The target is the phosphocarrier protein HPr from Collinsella, and the starting design is a nanobody modelled against a largely helical patch of its surface. Every structure and outcome here comes from computation, with no assay behind it.

Target sequence: MVEFTKTIKDPLGLHARPVALLYDIIAKHRSDVSVSIGDRHTDGRDVIGLMALCGECGEDIVFRVSGVDEASCVTSIRNLSL

Starting nanobody: QLQLQESGPGLVKPSETLSLTCTVSGGSTDWNKYLWGWIRQPPGKGLEWIGHIRGSDNTYYNPSLENRVTISVDTSKNQFSLKLSSVTAADTAVYYCARVDIDPDEGYLELYRGQGTLVTVSS

The two are predicted to dock like this:
Amino acid sequence: MVEFTKTIKDPLGLHARPVALLYDIIAKHRSDVSVSIGDRHTDGRDVIGLMALCGECGEDIVFRVSGVDEASCVTSIRNLSL
Amino acid sequence: QLQLQESGPGLVKPSETLSLTCTVSGGSTDWNKYLWGWIRQPPGKGLEWIGHIRGSDNTYYNPSLENRVTISVDTSKNQFSLKLSSVTAADTAVYYCARVDIDPDEGYLELYRGQGTLVTVSS
């Protein structure tokens, strides 16, 4: 299991576009992904949950990734511009 | 235009299986292109994603419901279905079927849902 943080730099926050990009990465991997902002959390495959995080510019997203392809999944999420 | 219509019994007894069907018309039914999902809203609460299917067997089920949910497609009838086993009063909610358009290359996400159907779990 790998845990890491990304700070949201998009001025519009975690809106539909970055959510769609994030979901696509997670859906293409076998690893389980947990996504958190403060005390709000969701499963990375929960489309409504990702939108409901309502991440704002400057907030930190914590990712927890676990699975057979976790290294590849982590690399893909780290390379995503949020 | 795209229409999603929920159908099924409005009353289900505790411990039985809740079964709903969504009939899709007026839009694309490329089962592999879109997510086909179920949402519910318990009285006075927010929306909960139950799960979805892409194609015939690419499923995701909400972990809180994981062992009780089955979502499947009947391509010959342009339908997809929800089965939720071993229901209790906590499963009383308005149930919506949905199509989710996700296009990472275009960078958009759109959710289309039906009008919803109330399912009450009661003796």

Residues are numbered sequentially along each chain, not by an antibody scheme. The binder's CDR3 lies along a target helix, with Ile102 against Ala20 and Tyr23, Pro104 against Leu21 and Asp24, and Leu109 reaching from Ala20 to Val47 on another helix. Target Tyr23 also meets Leu35 of CDR1 and His52 of CDR2, which forms a hydrogen bond with it. From the framework, Ile39 touches target Ile48, and Trp49 covers target Asp46 and Ile48. Tyr60 of CDR2 rests on target Asp43 and Arg45.

The first variant is Leu35Ile, at the CDR1 residue that leans on target Tyr23. The change likely makes the nanobody a looser binder than the starting design, according to the prediction, so Leu35 stays. The variant cannot be placed reliably on the target, which leaves no new contacts to read. Isoleucine has the same mass as leucine but branches closer to the backbone, a shape that may fit less well beside the ring.

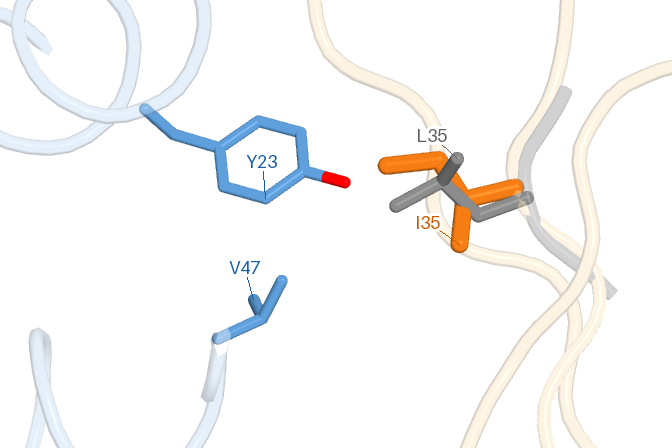
Leu35Ile is shown with the old side chain in gray, the new one in orange, and target Tyr23 and Val47 in blue. These views use one predicted model apiece and draw its polar contacts as dashes; the description keeps to bonds found in a majority of the models.

Tyr60Glu replaces the CDR2 ring lying on target Asp43 and Arg45 with an acid. In predicted binding, this variant outperforms the starting design and becomes the best design so far. Glu60 forms a salt bridge with target Arg45 and a hydrogen bond with target Tyr23. Binder Trp49 trades its contact with Ile48 for Asp43 and Arg45, and binder Leu109 picks up Val19. The gain probably comes from a carboxylate that can pair with both a positive charge and a hydroxyl.

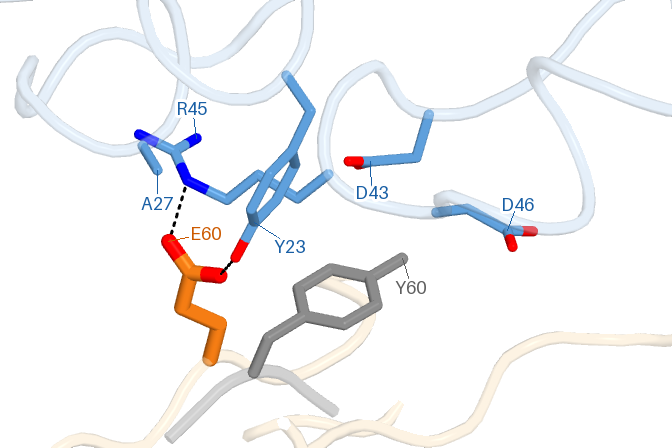
Tyr60Glu is shown with target Tyr23, Ala27, Asp43, Arg45 and Asp46.

Gly107Lys puts a long, positive side chain on a CDR3 residue that only grazes target Ala16 and Arg17. When it is introduced into the best design so far, predicted binding is greatly weakened, and the change is dropped. No dependable bound arrangement emerges. Lysine might be repelled by target Arg17, or the loop may need the small size and backbone freedom of glycine.

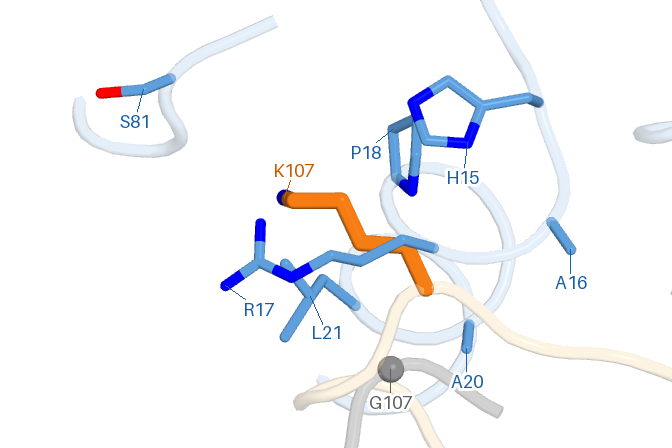
Gly107Lys is laid onto the earlier design's pose, near target residues including His15, Ala16, Arg17 and Pro18.

Leu109Ile reshapes a CDR3 side chain that now touches target Val19, Val47 and Met51. The computed verdict is improved binding, and the change joins Glu60. Ile109 keeps those partners and adds target Ala16 and Ala20. Its branching seems to fit this nonpolar patch between helices more closely. The same swap was unfavorable at binder position 35, so the choice between two isomers depends on the site.

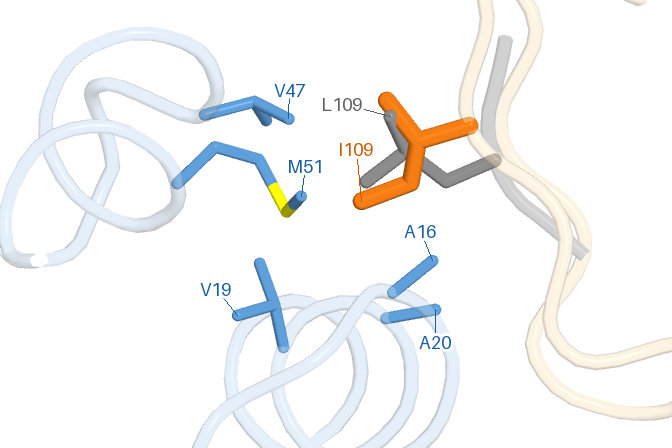
Leu109Ile is shown among target Ala16, Val19, Ala20, Val47 and Met51.

Ile102Arg+Gly107Ala alters CDR3 where Ile102 sits against target Ala20, Tyr23 and Val47, and where Gly107 skims Ala16 and Arg17. The pair is expected to make the nanobody a much looser binder, and neither change is kept. The modelled complex is too uncertain to interpret. Arginine may bury a charge among nonpolar groups, and alanine may strain the loop, but their effects cannot be separated.

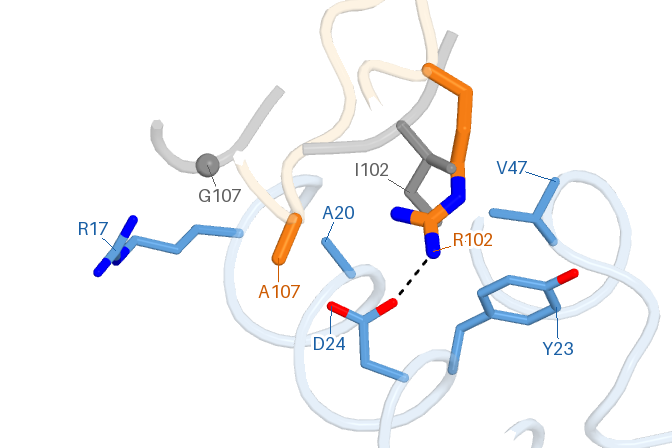
Ile102Arg+Gly107Ala is shown with target Arg17, Ala20, Tyr23, Asp24 and Val47.

Pro104Gln+Gly107Tyr replaces the same glycine along with the proline that contacts target Ala20, Leu21 and Asp24. This variant falls far short of the best design so far in predicted binding and is set aside. It has no trustworthy position on the target. Every variant that replaces Gly107 fares badly, which suggests that the glycine matters, although glutamine could contribute here.

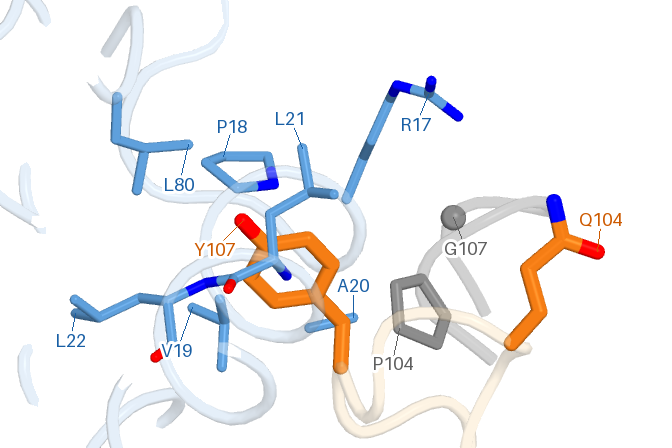
Pro104Gln+Gly107Tyr is laid onto the earlier design's pose, near target residues including Arg17, Ala20 and Leu21.

Asp101Leu removes a charge from a CDR3 position with no consistent target contact. With this change in place, modelled binding is sharply weakened, so Asp101 remains. Leucine finds no regular partner on the target either, and the contacts do not explain the loss. One possibility is that aspartate helps hold the loop in shape.

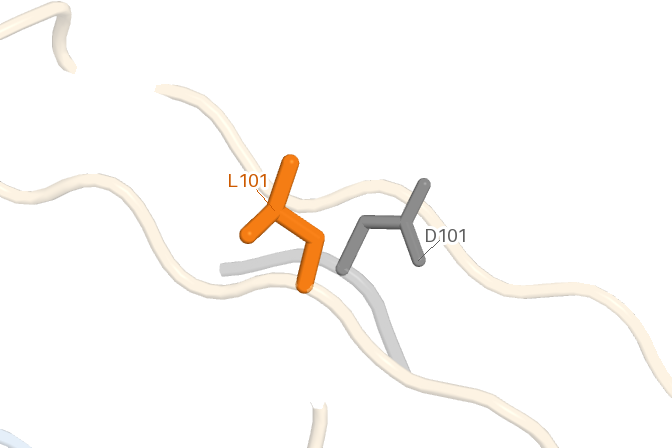
Asp101Leu is shown with no target residue close enough to be drawn.

Val100Ile adds a carbon to a CDR3 side chain resting on target Val47. The prediction is improved binding, and the change is carried forward with Glu60 and Ile109. Ile100 touches both Val47 and Ile48 of the target. The extra reach probably covers more nonpolar surface while preserving valine's branching near the backbone.

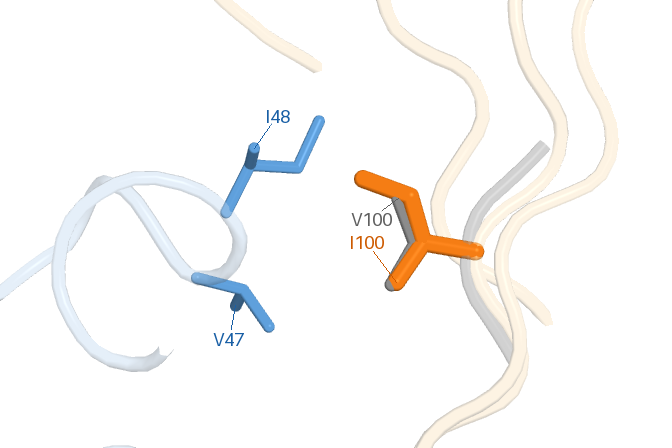
Val100Ile is shown beside target Val47 and Ile48.

Ile109Met puts an unbranched chain where isoleucine meets target Ala16, Val19, Ala20, Val47 and Met51. It is predicted to make the nanobody a far looser binder, so Ile109 stays. Met109 retains only target Val47 and Met51, and binder Ile100 loses its contact with Val47. Being hydrophobic is apparently not enough here: compact isoleucine seems to span the two helices better than either leucine or flexible methionine.

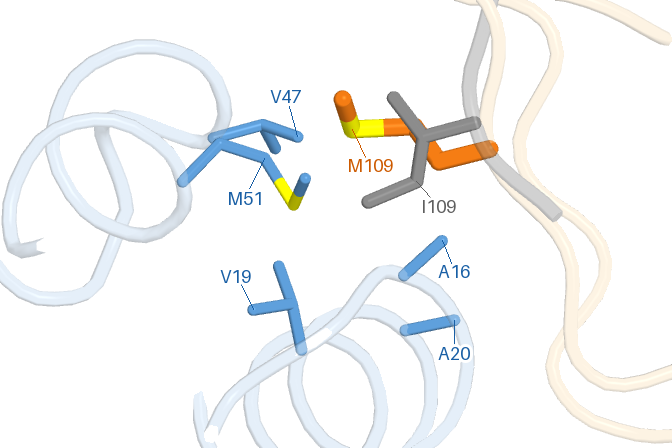
Ile109Met is shown among target Ala16, Val19, Ala20, Val47 and Met51.

Glu60Tyr+Ile109Leu restores two starting residues while keeping Ile100. It replaces the glutamate bonded to target Tyr23 and Arg45 and the isoleucine in the patch around target Val19 and Met51. The variant underperforms the best design so far by a wide margin in computed binding and is discarded. Its placement is unreliable, but the loss agrees with the earlier gains at both positions, and Ile100 evidently cannot make up for undoing them.

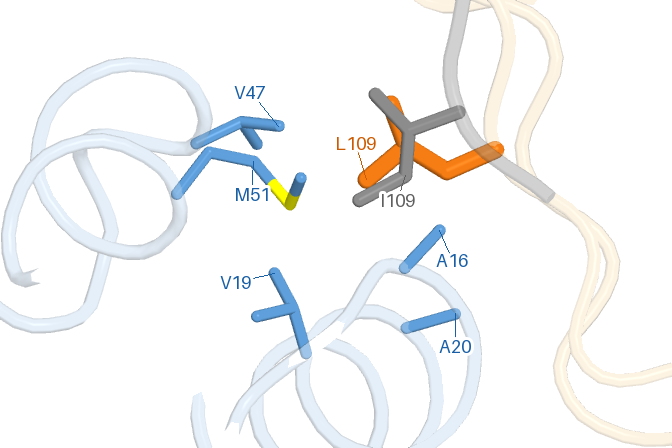
The Ile109Leu change is shown with target Ala16, Val19, Ala20, Val47 and Met51.

Ile100Arg+Leu111Lys places positive charges in CDR3, where Ile100 touches target Val47 and Ile48, and Leu111 also touches Ile48. When the pair is introduced, predicted binding is much weaker, and both changes are rejected. No clear binding geometry is found. The target's aliphatic side chains offer a charge nothing in return for the water it must shed, a plausible cause, though either change could be responsible.

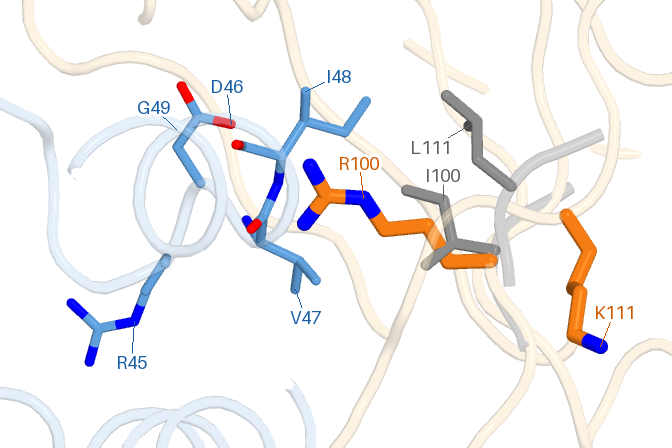
Ile100Arg+Leu111Lys is laid onto the earlier design's pose, beside target Arg45 through Gly49.

Asp103Ile+Pro104Phe changes neighbors in CDR3: Asp103 just brushes target Ala20, while Pro104 lies on Ala20, Leu21 and Asp24. The computed verdict is greatly reduced binding, and the pair is left behind. Ile103 makes no lasting contact, Phe104 touches target Ala20, Tyr23 and Asp24 but not Leu21, and binder Ile100 loses Val47. The bulky ring may displace the loop, or the loop may depend on the missing aspartate.

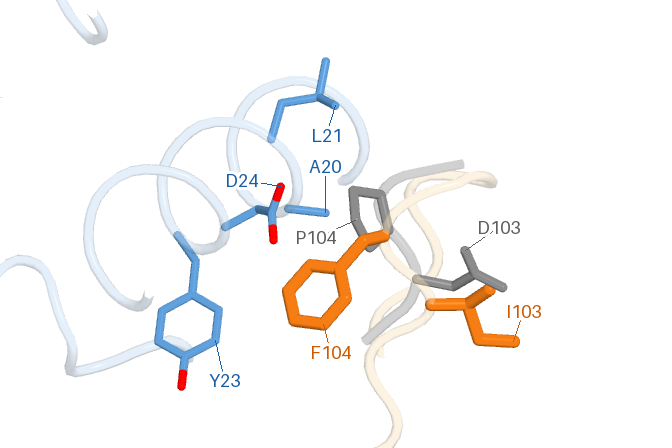
Asp103Ile+Pro104Phe is shown with target Ala20, Leu21, Tyr23 and Asp24.

Pro104Val+Tyr108Arg replaces that same proline and a CDR3 tyrosine in glancing contact with target Ala16 and Ala20. Together the changes are expected to make the nanobody a tighter binder, and both enter the best design so far. Val104 keeps proline's contacts with target Ala20, Leu21 and Asp24, while Arg108 has no persistent partner. Valine is plausibly small and nonpolar enough to stand in for proline, but the contacts do not account for the gain, and neither change can be credited alone.

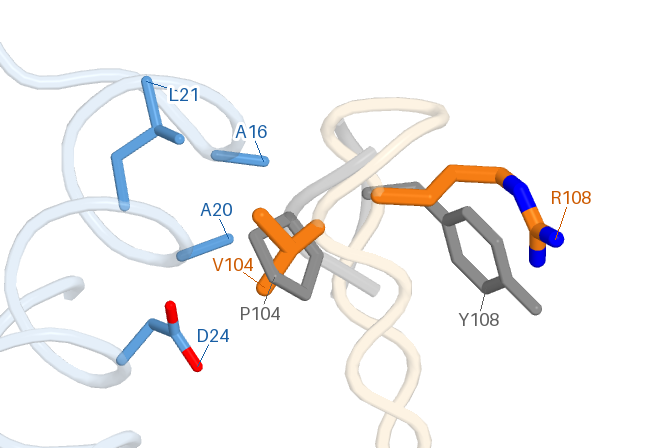
Pro104Val+Tyr108Arg is shown with target Ala16, Ala20, Leu21 and Asp24.

His52Phe exchanges the CDR2 ring that lies against target Tyr23 and hydrogen bonds to it. In predicted binding, the variant trails far behind the best design so far, so His52 is retained. The complex cannot be modelled with confidence. Phenylalanine is aromatic but lacks histidine's nitrogens, so the lost hydrogen bond is a likely cause, perhaps along with the larger ring.

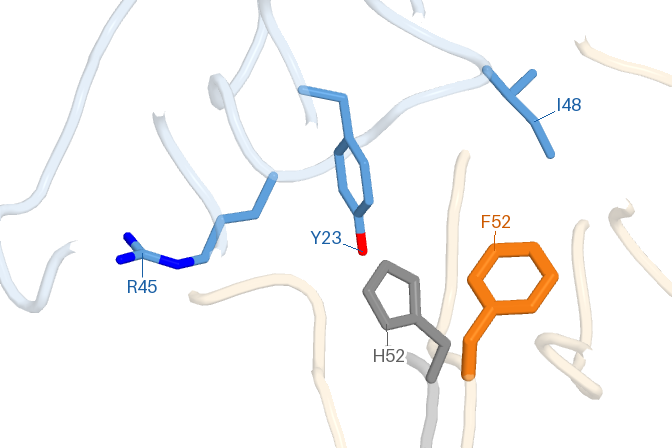
His52Phe is shown with target Tyr23, Arg45 and Ile48.

Val104Arg brings a positive charge to the position touching target Ala20, Leu21 and Asp24. Once it is introduced, modelled binding is severely weakened, and Val104 stays. The variant yields no credible docked structure. Although target Asp24 could in principle offer a salt bridge, arginine may be too long and polar for a spot that accommodates proline and valine.

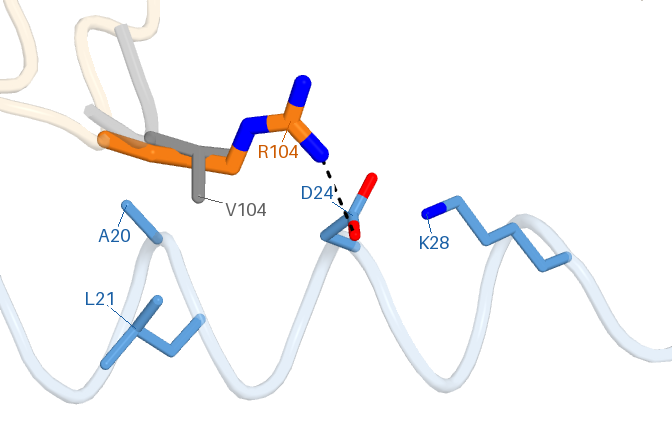
Val104Arg is shown with target Ala20, Leu21, Asp24 and Lys28.

Glu60Tyr, now on its own, replaces the acid that pairs with target Arg45 and hydrogen bonds to target Tyr23. The verdict is a large reduction in predicted binding, so Glu60 is kept. Tyr60 rests on target Asp43, Arg45 and Asp46 and makes neither polar link. Binder Trp49 shifts from Asp43 and Arg45 back to Ile48, binder Ile39 loses Ile48, and binder His52 gains a hydrogen bond to the backbone of Arg45. That bond apparently cannot replace what the carboxylate provides.

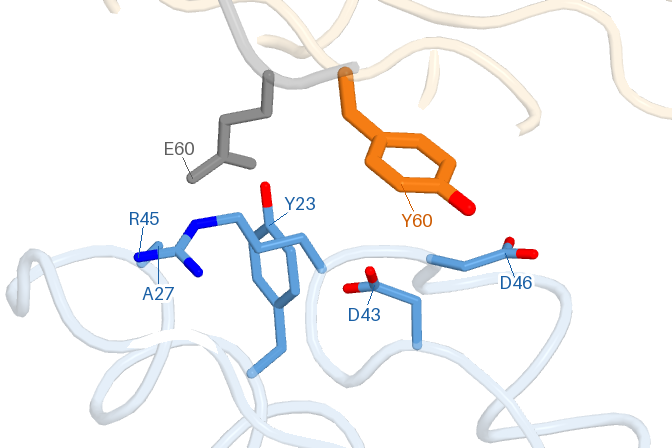
Glu60Tyr is shown with target Tyr23, Ala27, Asp43, Arg45 and Asp46.

The best design overall carries Tyr60Glu+Val100Ile+Pro104Val+Tyr108Arg+Leu109Ile. It is predicted to bind far better than the starting nanobody, and its interface is modelled with confidence.

Final sequence: QLQLQESGPGLVKPSETLSLTCTVSGGSTDWNKYLWGWIRQPPGKGLEWIGHIRGSDNTEYNPSLENRVTISVDTSKNQFSLKLSSVTAADTAVYYCARIDIDVDEGRIELYRGQGTLVTVSS

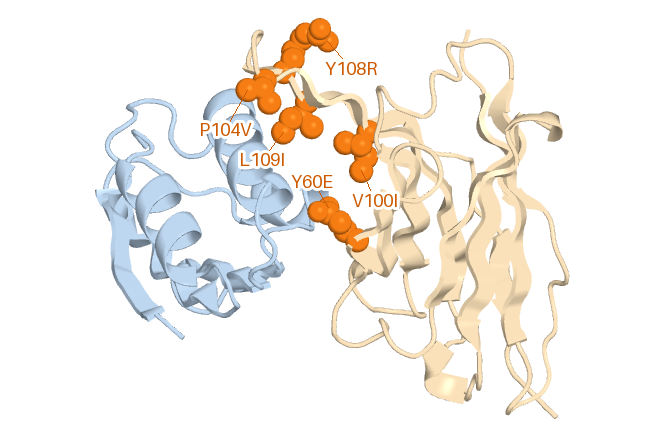
The whole final complex is shown with the target in pale blue, the binder in pale orange, and the side chains that differ from the start as orange spheres.

The predictions favor a binder that meets target Tyr23 and Arg45 with specific polar partners: glutamate at position 60 for the salt bridge and hydrogen bond, and histidine at 52 to bond with the tyrosine as well. Binder Leu35 flanks that ring, while framework Trp49 covers target Asp43, Arg45 and Asp46. On the nonpolar surface they favor closely fitted aliphatic side chains. Isoleucine at 109 spans the patch from target Ala16, Val19 and Ala20 to Val47 and Met51, with Ile102 alongside. Isoleucine at 100 joins binder Ile39 and Leu111 around target Ile48, and a small residue at 104, valine in the company of Arg108, sits against target Ala20, Leu21 and Asp24.

The predictions disfavor tyrosine at binder position 60, phenylalanine at 52, isoleucine at 35, methionine at 109 and arginine at 104. Paired changes also caution, less directly, against other large residues at 104 and positive charges at 100, 102 and 111. They favor leaving binder Gly107 and Asp101 in place, even though these residues make little or no contact with the target.